Designing a nanobody against a polymerase nucleotidyl transferase domain-containing protein

The target, from Verrucomicrobiota, possibly one domain of a larger protein: MNHATFSRKGGRARSLAKTIANRAKAVAYWEARRSGRATAARRRSPPPAPAVIGQLLADYCRRVGITRLELFGSTARGQAKAGSDVDLIATFRDNPGLRFFTMEDEMAAILGVPVHLLTRDAVDEMTNPYRRASILADAKEL

The starting nanobody: QVQLVETGGGLVQPGGSLRLSCTASGFDFELNSLTWYRQAPGKQRELVAVISRDGSMRNYTDSVRGRFTISRDNTKNMVYLQMNSLKPEDTAVYYCNVKYSSSWGQGTQVTVSS

Predicted starting complex, target first:
């Protein structure tokens, strides 16, 4: 099956090219941080739109056994700005163990922005019921 | 310029308790998971416990689960390891670090001996 790269033409090419370049720089920074080559400073980029987050992470979730991924916080509310984290709740098929703690950096490298990752179990076990209710009220499945 | 200073080690009898502290600087502390490691004589350094940036997720190597508790105070840039029910097998130099850093502190010696 022939797959030609479909591209949008015209004046949006320059704006899209700038967007792609800015995102590539952010992704490169977070990839370098994940591999130990960057410390201290991070790039300040706004998070992707929720639909894009879901698309970018879909293959990752299948690989690591995430059966459900939900967005919460400012990104879910449409209030994210430069420097905002992407706040996620993951439901796992099996307990991820210590592997869980590499996932924030791996997802950050994929998304080009910082990731704050909770498990659904951690949300359910929160002792502060107002924080738990707020997180669950925001939650949007990706 | 990552700097990590571990304190709180000492000599303790089996069944005893110690609380380790780590002061960290030179990086955005509240943006990073923190990990305690240990290295016994003649062995490779091993992971002991890890805590997420906001403290909501914690995990442990199997040999310390139920006996050790990791915690953090982001207002003081500190991470802690409460060690209860200590065993001779816990004897090691204990280090804290950020996951991606190659900089290490001097560590703090924990010796469990009768």
């Amino acid at each position: 099956m022939n797959h030609a790269t479909f591209s949008r033409k015209g004046g949006r090419a320059r704006s899209l090219a700038k967007t792609i370049a800015n995102r590539a720089k952010a992704v490169a920074y977070w990839e370098a941080r994940r591999s130990g080559r960057a410390t201290a400073a991070r790039r300040r980029s706004p998070p992707p739109a929720p639909a894009v987050i879901g698309q970018l992470l879909a293959d990752y979730c299948r690989r690591v056994g995430i059966t459900r991924l939900e967005l919460f916080g400012s990104t879910a509310r449409g209030q994210a700005k430069a420097g905002s984290d992407v706040d996620l709740i993951a439901t796992f098929r099996d307990n991820p163990g210590l592997r869980f703690f590499t996932m924030e950096d791996e997802m950050a490298a994929i998304l080009g922005v910082p990731v704050h990752l909770l498990t659904r179990d951690a949300v359910d076990e929160m002792t502060n019921p107002y924080r738990r209710a707020s997180i669950l009220a925001d939650a949007k499945e990706l | 310029q990552v700097q990590l200073v571990e304190t709180g080690g000492g000599l303790v009898q089996p069944g005893g308790s110690l609380r380790l502290s780590c002061t960290a600087s030179g990086f955005d502390f509240e943006l990073n998971s923190l990990t305690w490691y240990r290295q016994a004589p003649g062995k490779q350094r091993e992971l002991v416990a890890v805590i997420s940036r906001d403290g909501s997720m914690r995990n442990y190597t199997d040999s310390v689960r139920g006996r050790f508790t990791i915690s953090r105070d982001n207002t003081k840039n500190m991470v802690y390891l409460q060690m209860n029910s200590l065993k001779p097998e816990d004897t090691a130099v204990y280090y804290c670090n950020v996951k991606y850093s190659s900089s290490w502190g001097q560590g703090t010696q924990v010796t469990v001996s009768s």

The site combines a hydrophobic patch, target L98, F100 and F101, with charged neighbours. Binder L47, V50, M57 and N59 cover the patch, while binder R53 and D54, in CDR2, form salt bridges with target D85 and R131. Numbering is sequential along each chain.

All structures and verdicts on binding here come from computation, not experiment. Each round mutates the incumbent, the best design so far, and only a superior variant replaces it.

Q: Round 1 tries M57V/N59Q in CDR2. How does it fare?

A: It is superior by the score and becomes the incumbent. The pose shifts: valine keeps target F100 but trades F101 and T119 for L118, and glutamine rests against target G97 without asparagine's backbone hydrogen bond. Binder K99 gains a salt bridge to target D105, so the benefit may be indirect.

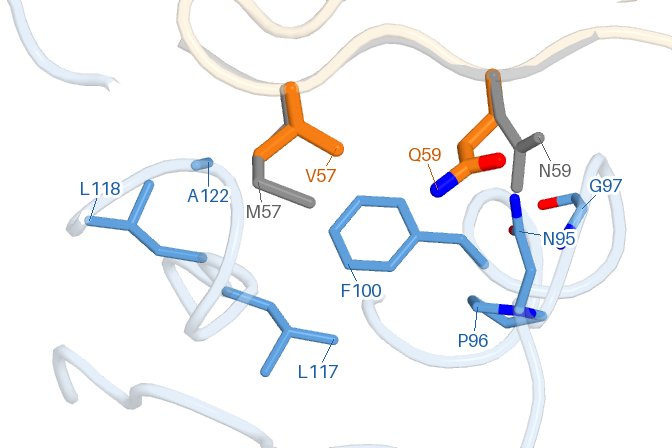
M57V/N59Q near target G97, F100 and L118, with the old binder overlaid on the new pose, old side chains gray, new ones orange and target residues blue. Only one of the repeated predictions is pictured each time, with dashes for its possible hydrogen bonds; the discussion ignores those that don't recur across predictions.

Q: What does S33I/Y100D do in round 2?

A: The result is far inferior by the score. Isoleucine in CDR1 contacts target F101 as serine does. The CDR3 aspartate meets target R34 but sits near target D105, which may repel it, and binder R53 loses its salt bridge.

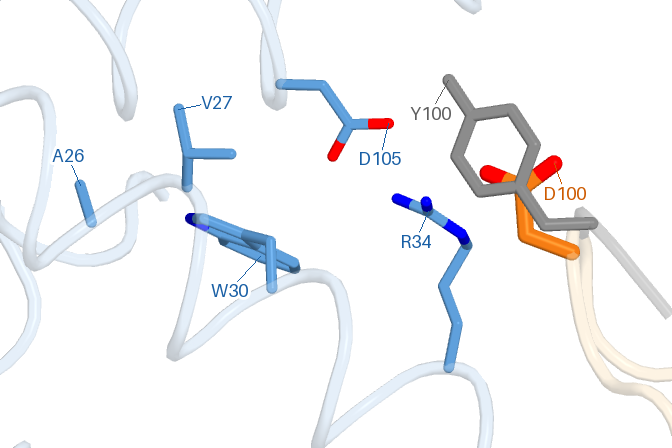
Y100D beside target W30, R34 and D105.

Q: Round 3 pairs CDR1 and CDR3 mutations, T35G/K99R. What follows?

A: Far superior by the score, this pair is carried forward. Arginine retains the salt bridge to target D105 and lies along F101 and T102, while glycine only grazes target F101. Binder S33 gains a hydrogen bond to target E104, and binder L47 reaches target F101. Both extra room and broader packing could contribute.

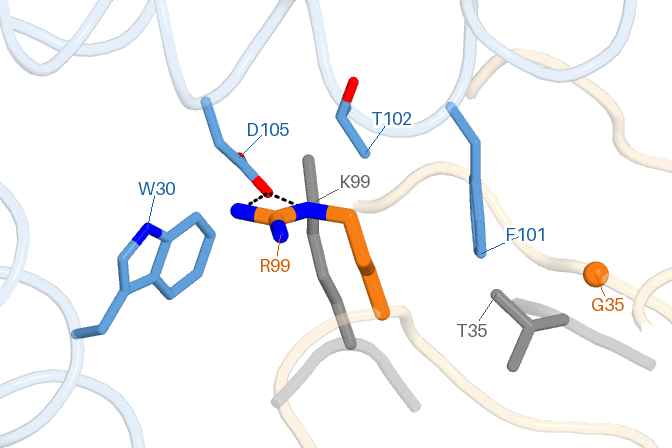
T35G/K99R with target F101, T102 and D105.

Q: How does N32F/V57R compare in round 4?

A: By the score it is far inferior. It replaces an asparagine hydrogen-bonded to target R33 and a valine in largely hydrophobic surroundings. The predicted placement is too uncertain to interpret new contacts.

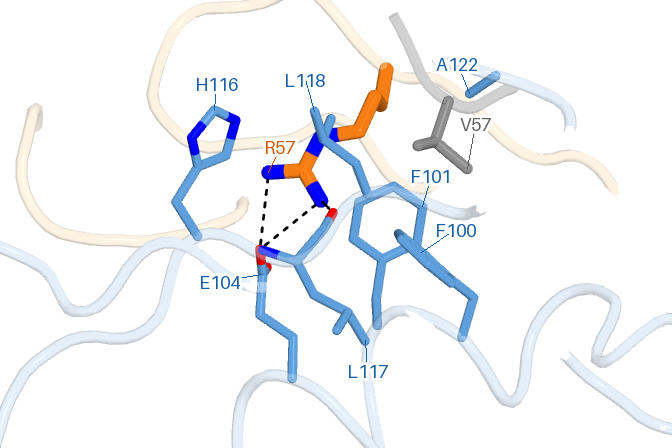
V57R with target F100, L118 and A122.

Q: Round 5 shortens side chains with L34V/S56G. What happens?

A: The variant is inferior by the score. Valine still brushes target F101, while glycine gives up faint contacts with target L118 and M126. Binder R53 and R99 now approach target R33 and R23, respectively, suggesting charge repulsion.

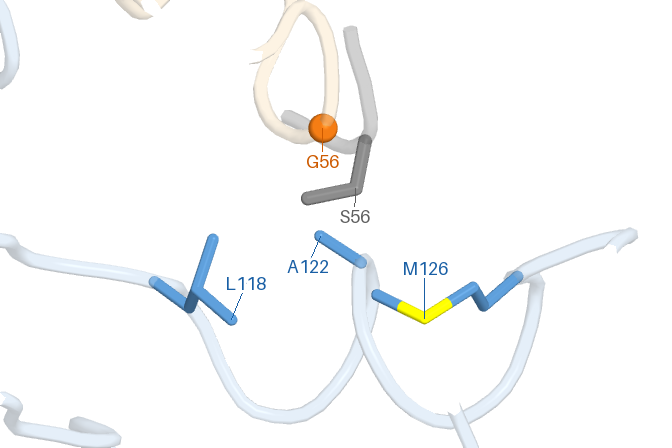
S56G near target L118, A122 and M126.

Q: And V57I/N97D in round 6?

A: This pair proves far inferior by the score. Isoleucine exchanges target T119 for A122, and binder R53 nears target R33. Aspartate puts a charge at the edge of target F101, where shedding water may be costly.

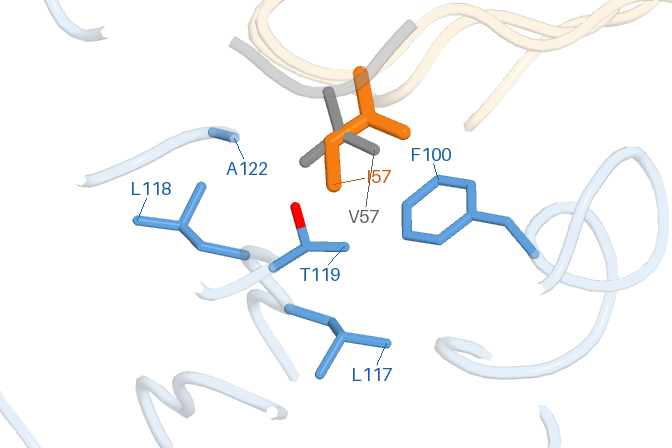
V57I among target F100, L118, T119 and A122.

Q: Round 7 adds bulk through L34F/S56R. How does it rank?

A: It ranks as inferior by the score. Phenylalanine hardly engages the target. Arginine reaches target L118, M126 and R131, and its like charge beside R131 may explain why binder D54 loses its salt bridge there.

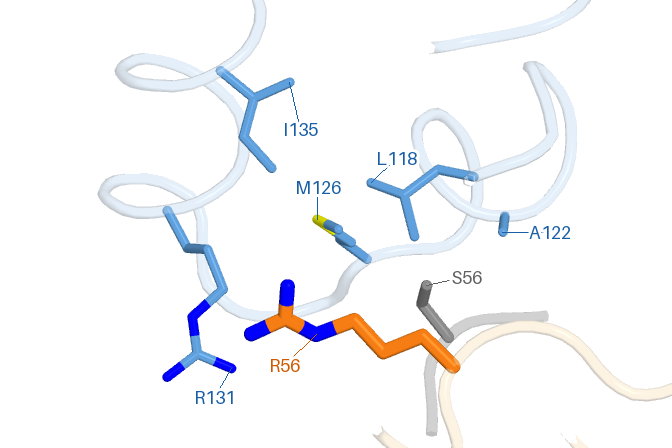
S56R beside target L118, M126 and R131.

Q: What comes of S33T/R99I in round 8?

A: The design is far inferior by the score. Threonine preserves serine's contacts with target F101 and E104. Isoleucine makes no lasting contact, so losing arginine's packing and its salt bridge to target D105 is the likelier cause.

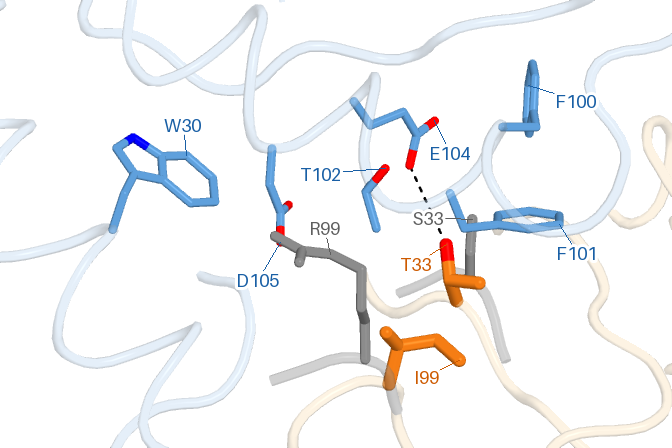
S33T/R99I with target F101, E104 and D105.

Q: Where does G35T/V57R land in round 9?

A: By the score, it is far inferior. Threonine does not engage the target, while arginine hydrogen-bonds to target N95 in a shifted pose. Binder S33 and L47 both leave target F101, and the bond to target E104 disappears, losses that apparently outweigh the new contacts.

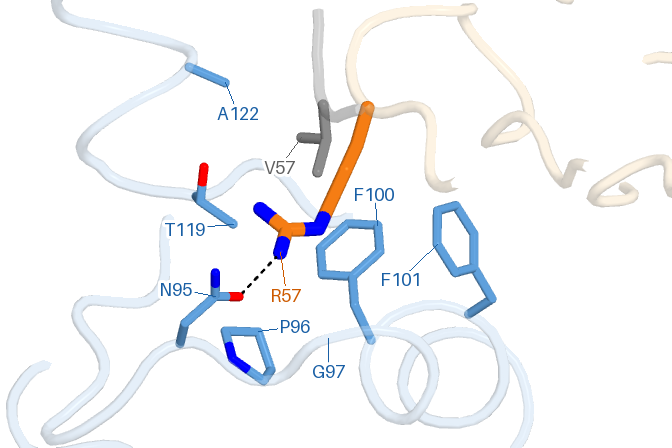
V57R near target N95, P96, F100 and F101.

Q: Round 10 makes the conservative mutations V50I/Y100F. What is the effect?

A: They leave the design far inferior by the score. Isoleucine keeps target F101 but loses L98. Phenylalanine, lacking tyrosine's hydroxyl, moves from target W30 and R34 to S35, and binder S33 loses its bond to target E104. Even similar side chains can rearrange an interface.

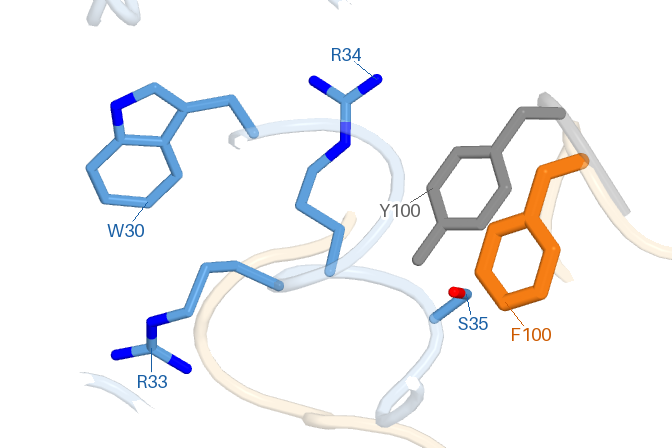
Y100F with target W30, R34 and S35.

Q: How about L31I/V57M in round 11?

A: The outcome is far inferior by the score. Isoleucine gains packing against target W30, R33 and R34, and methionine adds target F101 and A122. Binder Q59 loses a hydrogen bond to target N95, but the contacts do not clearly explain so large a drop.

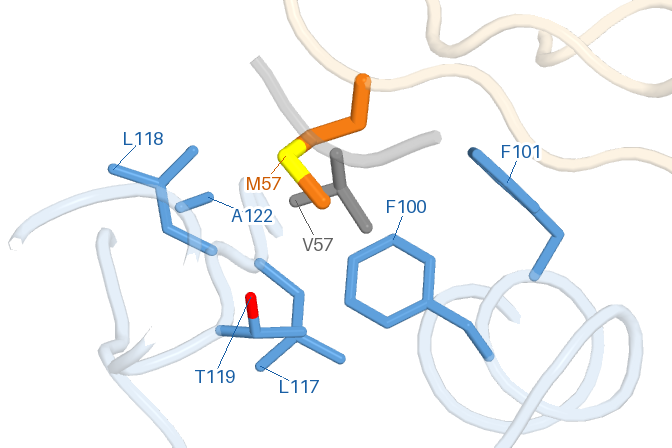
V57M among target F100, F101, L118 and A122.

Q: Round 12 tests S52G/Y100D. What is the verdict?

A: Superior by the score, it becomes the incumbent. Glycine eases away from target F100, aspartate keeps target W30, and binder S56 gains a hydrogen bond to target R131. Unlike in round 2, the aspartate shows no close approach to target D105, so its effect may depend on the surrounding mutations.

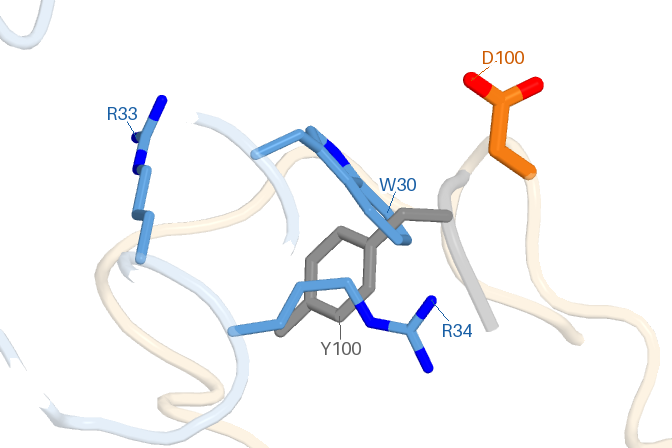
Y100D near target W30, R33 and R34.

Q: What does D28Y/S33R, both in CDR1, bring in round 13?

A: It is far inferior by the score. Tyrosine meets target R33 and G36, and the new arginine forms salt bridges with target E104 and D105. However, binder L47, D54 and V57 lose their packing against target F101, H116 and T119, respectively, perhaps displaced by the added bulk.

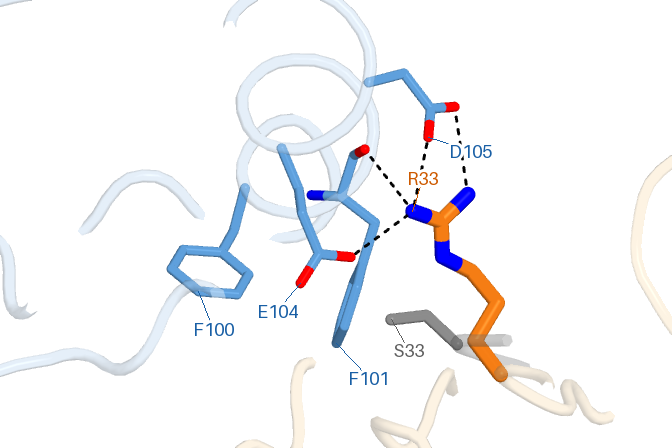
S33R beside target F101, E104 and D105.

Q: Round 14 removes charges with D28N/R99Y. How does it do?

A: It is about level by the score, and the incumbent stays. Tyrosine preserves arginine's packing and hydrogen-bonds to target D105, while asparagine bonds to the backbone of target R33 and R34. Either tyrosine is an adequate substitute or the CDR1 gains mask its cost.

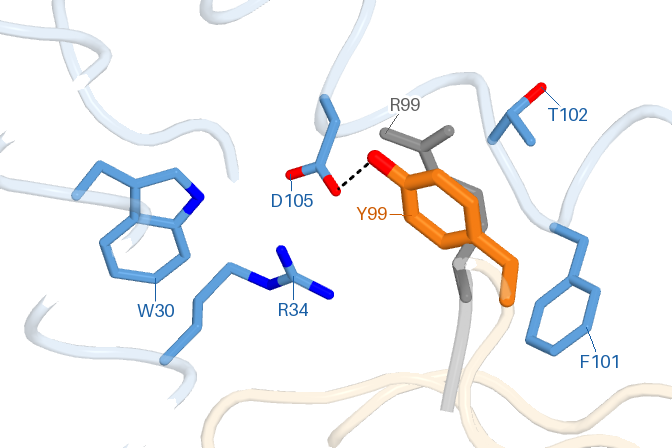
R99Y with target F101, T102 and D105.

Q: What happens with S33R/L34I in round 15?

A: This combination is far inferior by the score. Isoleucine has no stable contact, and round 13's salt bridges and packing losses recur. The repetition with a different partner points to arginine at binder position 33 as the problem.

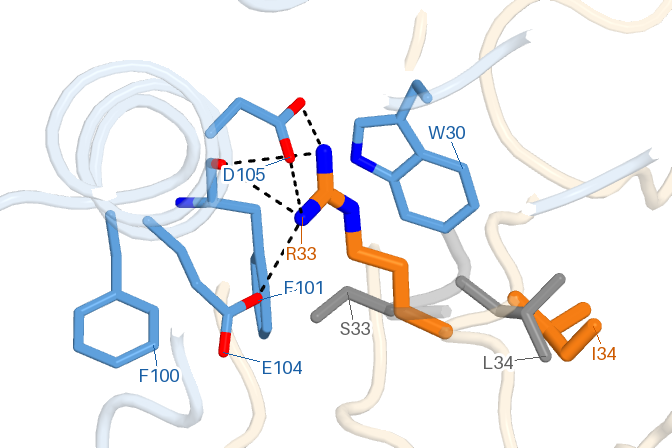
S33R/L34I near target F101, E104 and D105.

Q: Round 16 restores starting residues through V57M/R99K. What results?

A: The score marks it far inferior. Methionine loses target L118, and lysine touches target F101 and T102 without bridging to D105. Binder S56 also loses its bond to target R131, so the cost may be spread across both loops.

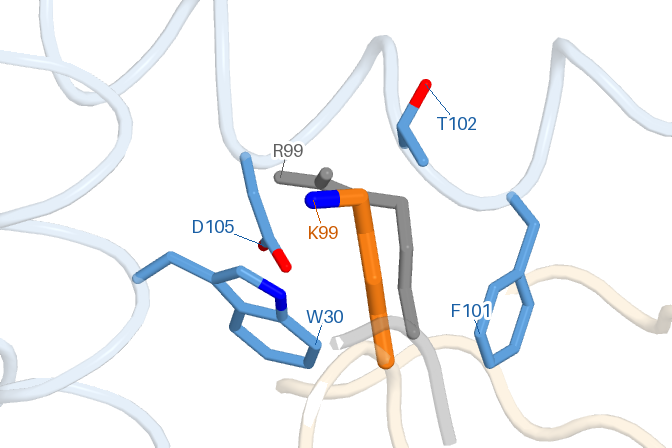
R99K with target F101, T102 and D105.

Q: How does L34Y/R99Y perform in round 17?

A: It comes out far inferior by the score. Binder Y34 finds no steady partner, Y99 misses target D105, and the pose shifts, breaking the bond to target E104. Since round 14 tolerates R99Y, L34Y is suspect, though the absence of D28N could also matter.

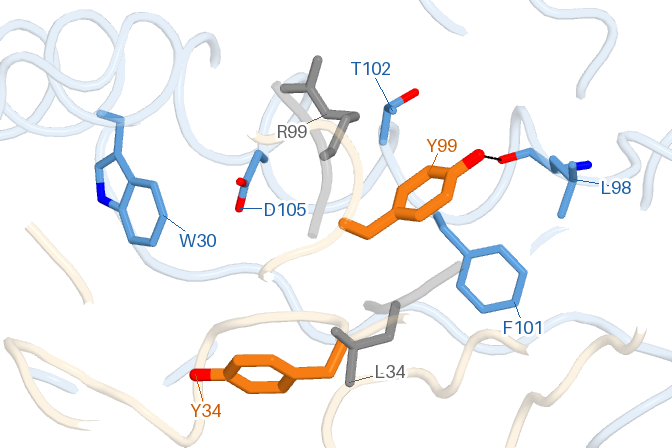
L34Y/R99Y near target L98, F101, T102 and D105.

Q: What does round 18 show for D54Q/R99M?

A: By the score, the pair is far inferior. Glutamine hydrogen-bonds to target H116 but forfeits the salt bridge to R131, and methionine only skims target T102 and D105. Losing these charge pairs probably explains the fall.

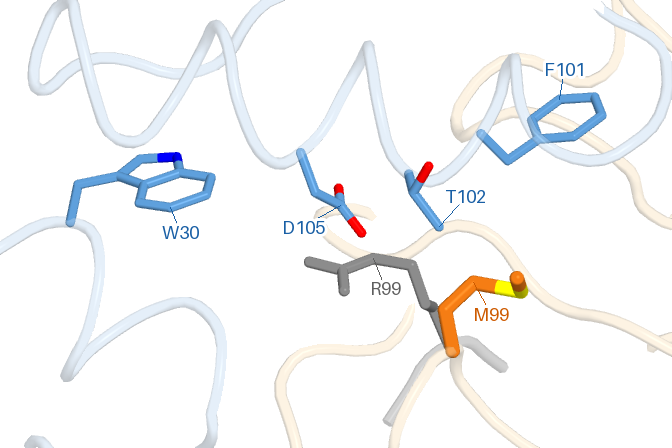
R99M beside target F101, T102 and D105.

The best design is the round 12 incumbent, carrying T35G/S52G/M57V/N59Q/K99R/Y100D. It is far superior to the start by the score, with a confidently predicted interface.

Its sequence: QVQLVETGGGLVQPGGSLRLSCTASGFDFELNSLGWYRQAPGKQRELVAVIGRDGSVRQYTDSVRGRFTISRDNTKNMVYLQMNSLKPEDTAVYYCNVRDSSSWGQGTQVTVSS

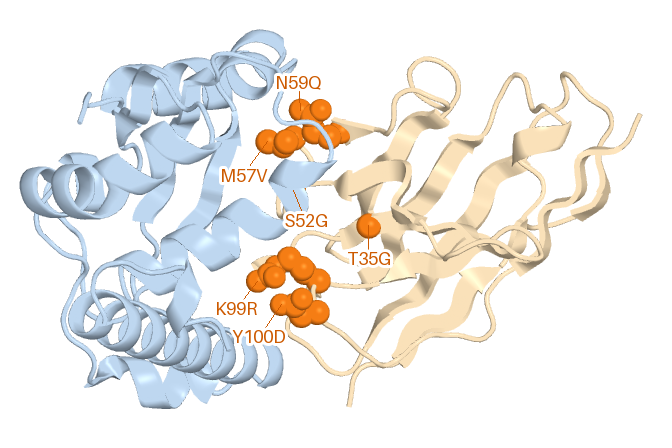
The whole final complex, with the target pale blue, the binder pale orange and side chains that differ from the start as orange spheres.

The predictions favor a hydrophobic centre: binder Y37, L47 and V50 around target F101, and a compact V57 against target F100, L118 and T119. Around it they favor complementary charges, with binder R53, D54 and R99 facing target D85, R131 and D105. Position 99 appears to need both packing and a polar link to target D105. Binder S33, S56 and Q59 supply hydrogen bonds to target E104, R131 and N95, while binder D100 rests on target W30. Glycine is accommodated at binder positions 35 and 52.

Because mutations come in pairs, single-residue lessons remain inferences. On the binder, the predictions argue against arginine at 33 or 56, anything larger than valine at 57, nonpolar residues at 99 and replacing L34. They favor preserving the fit around target F101 over adding contacts that disturb it.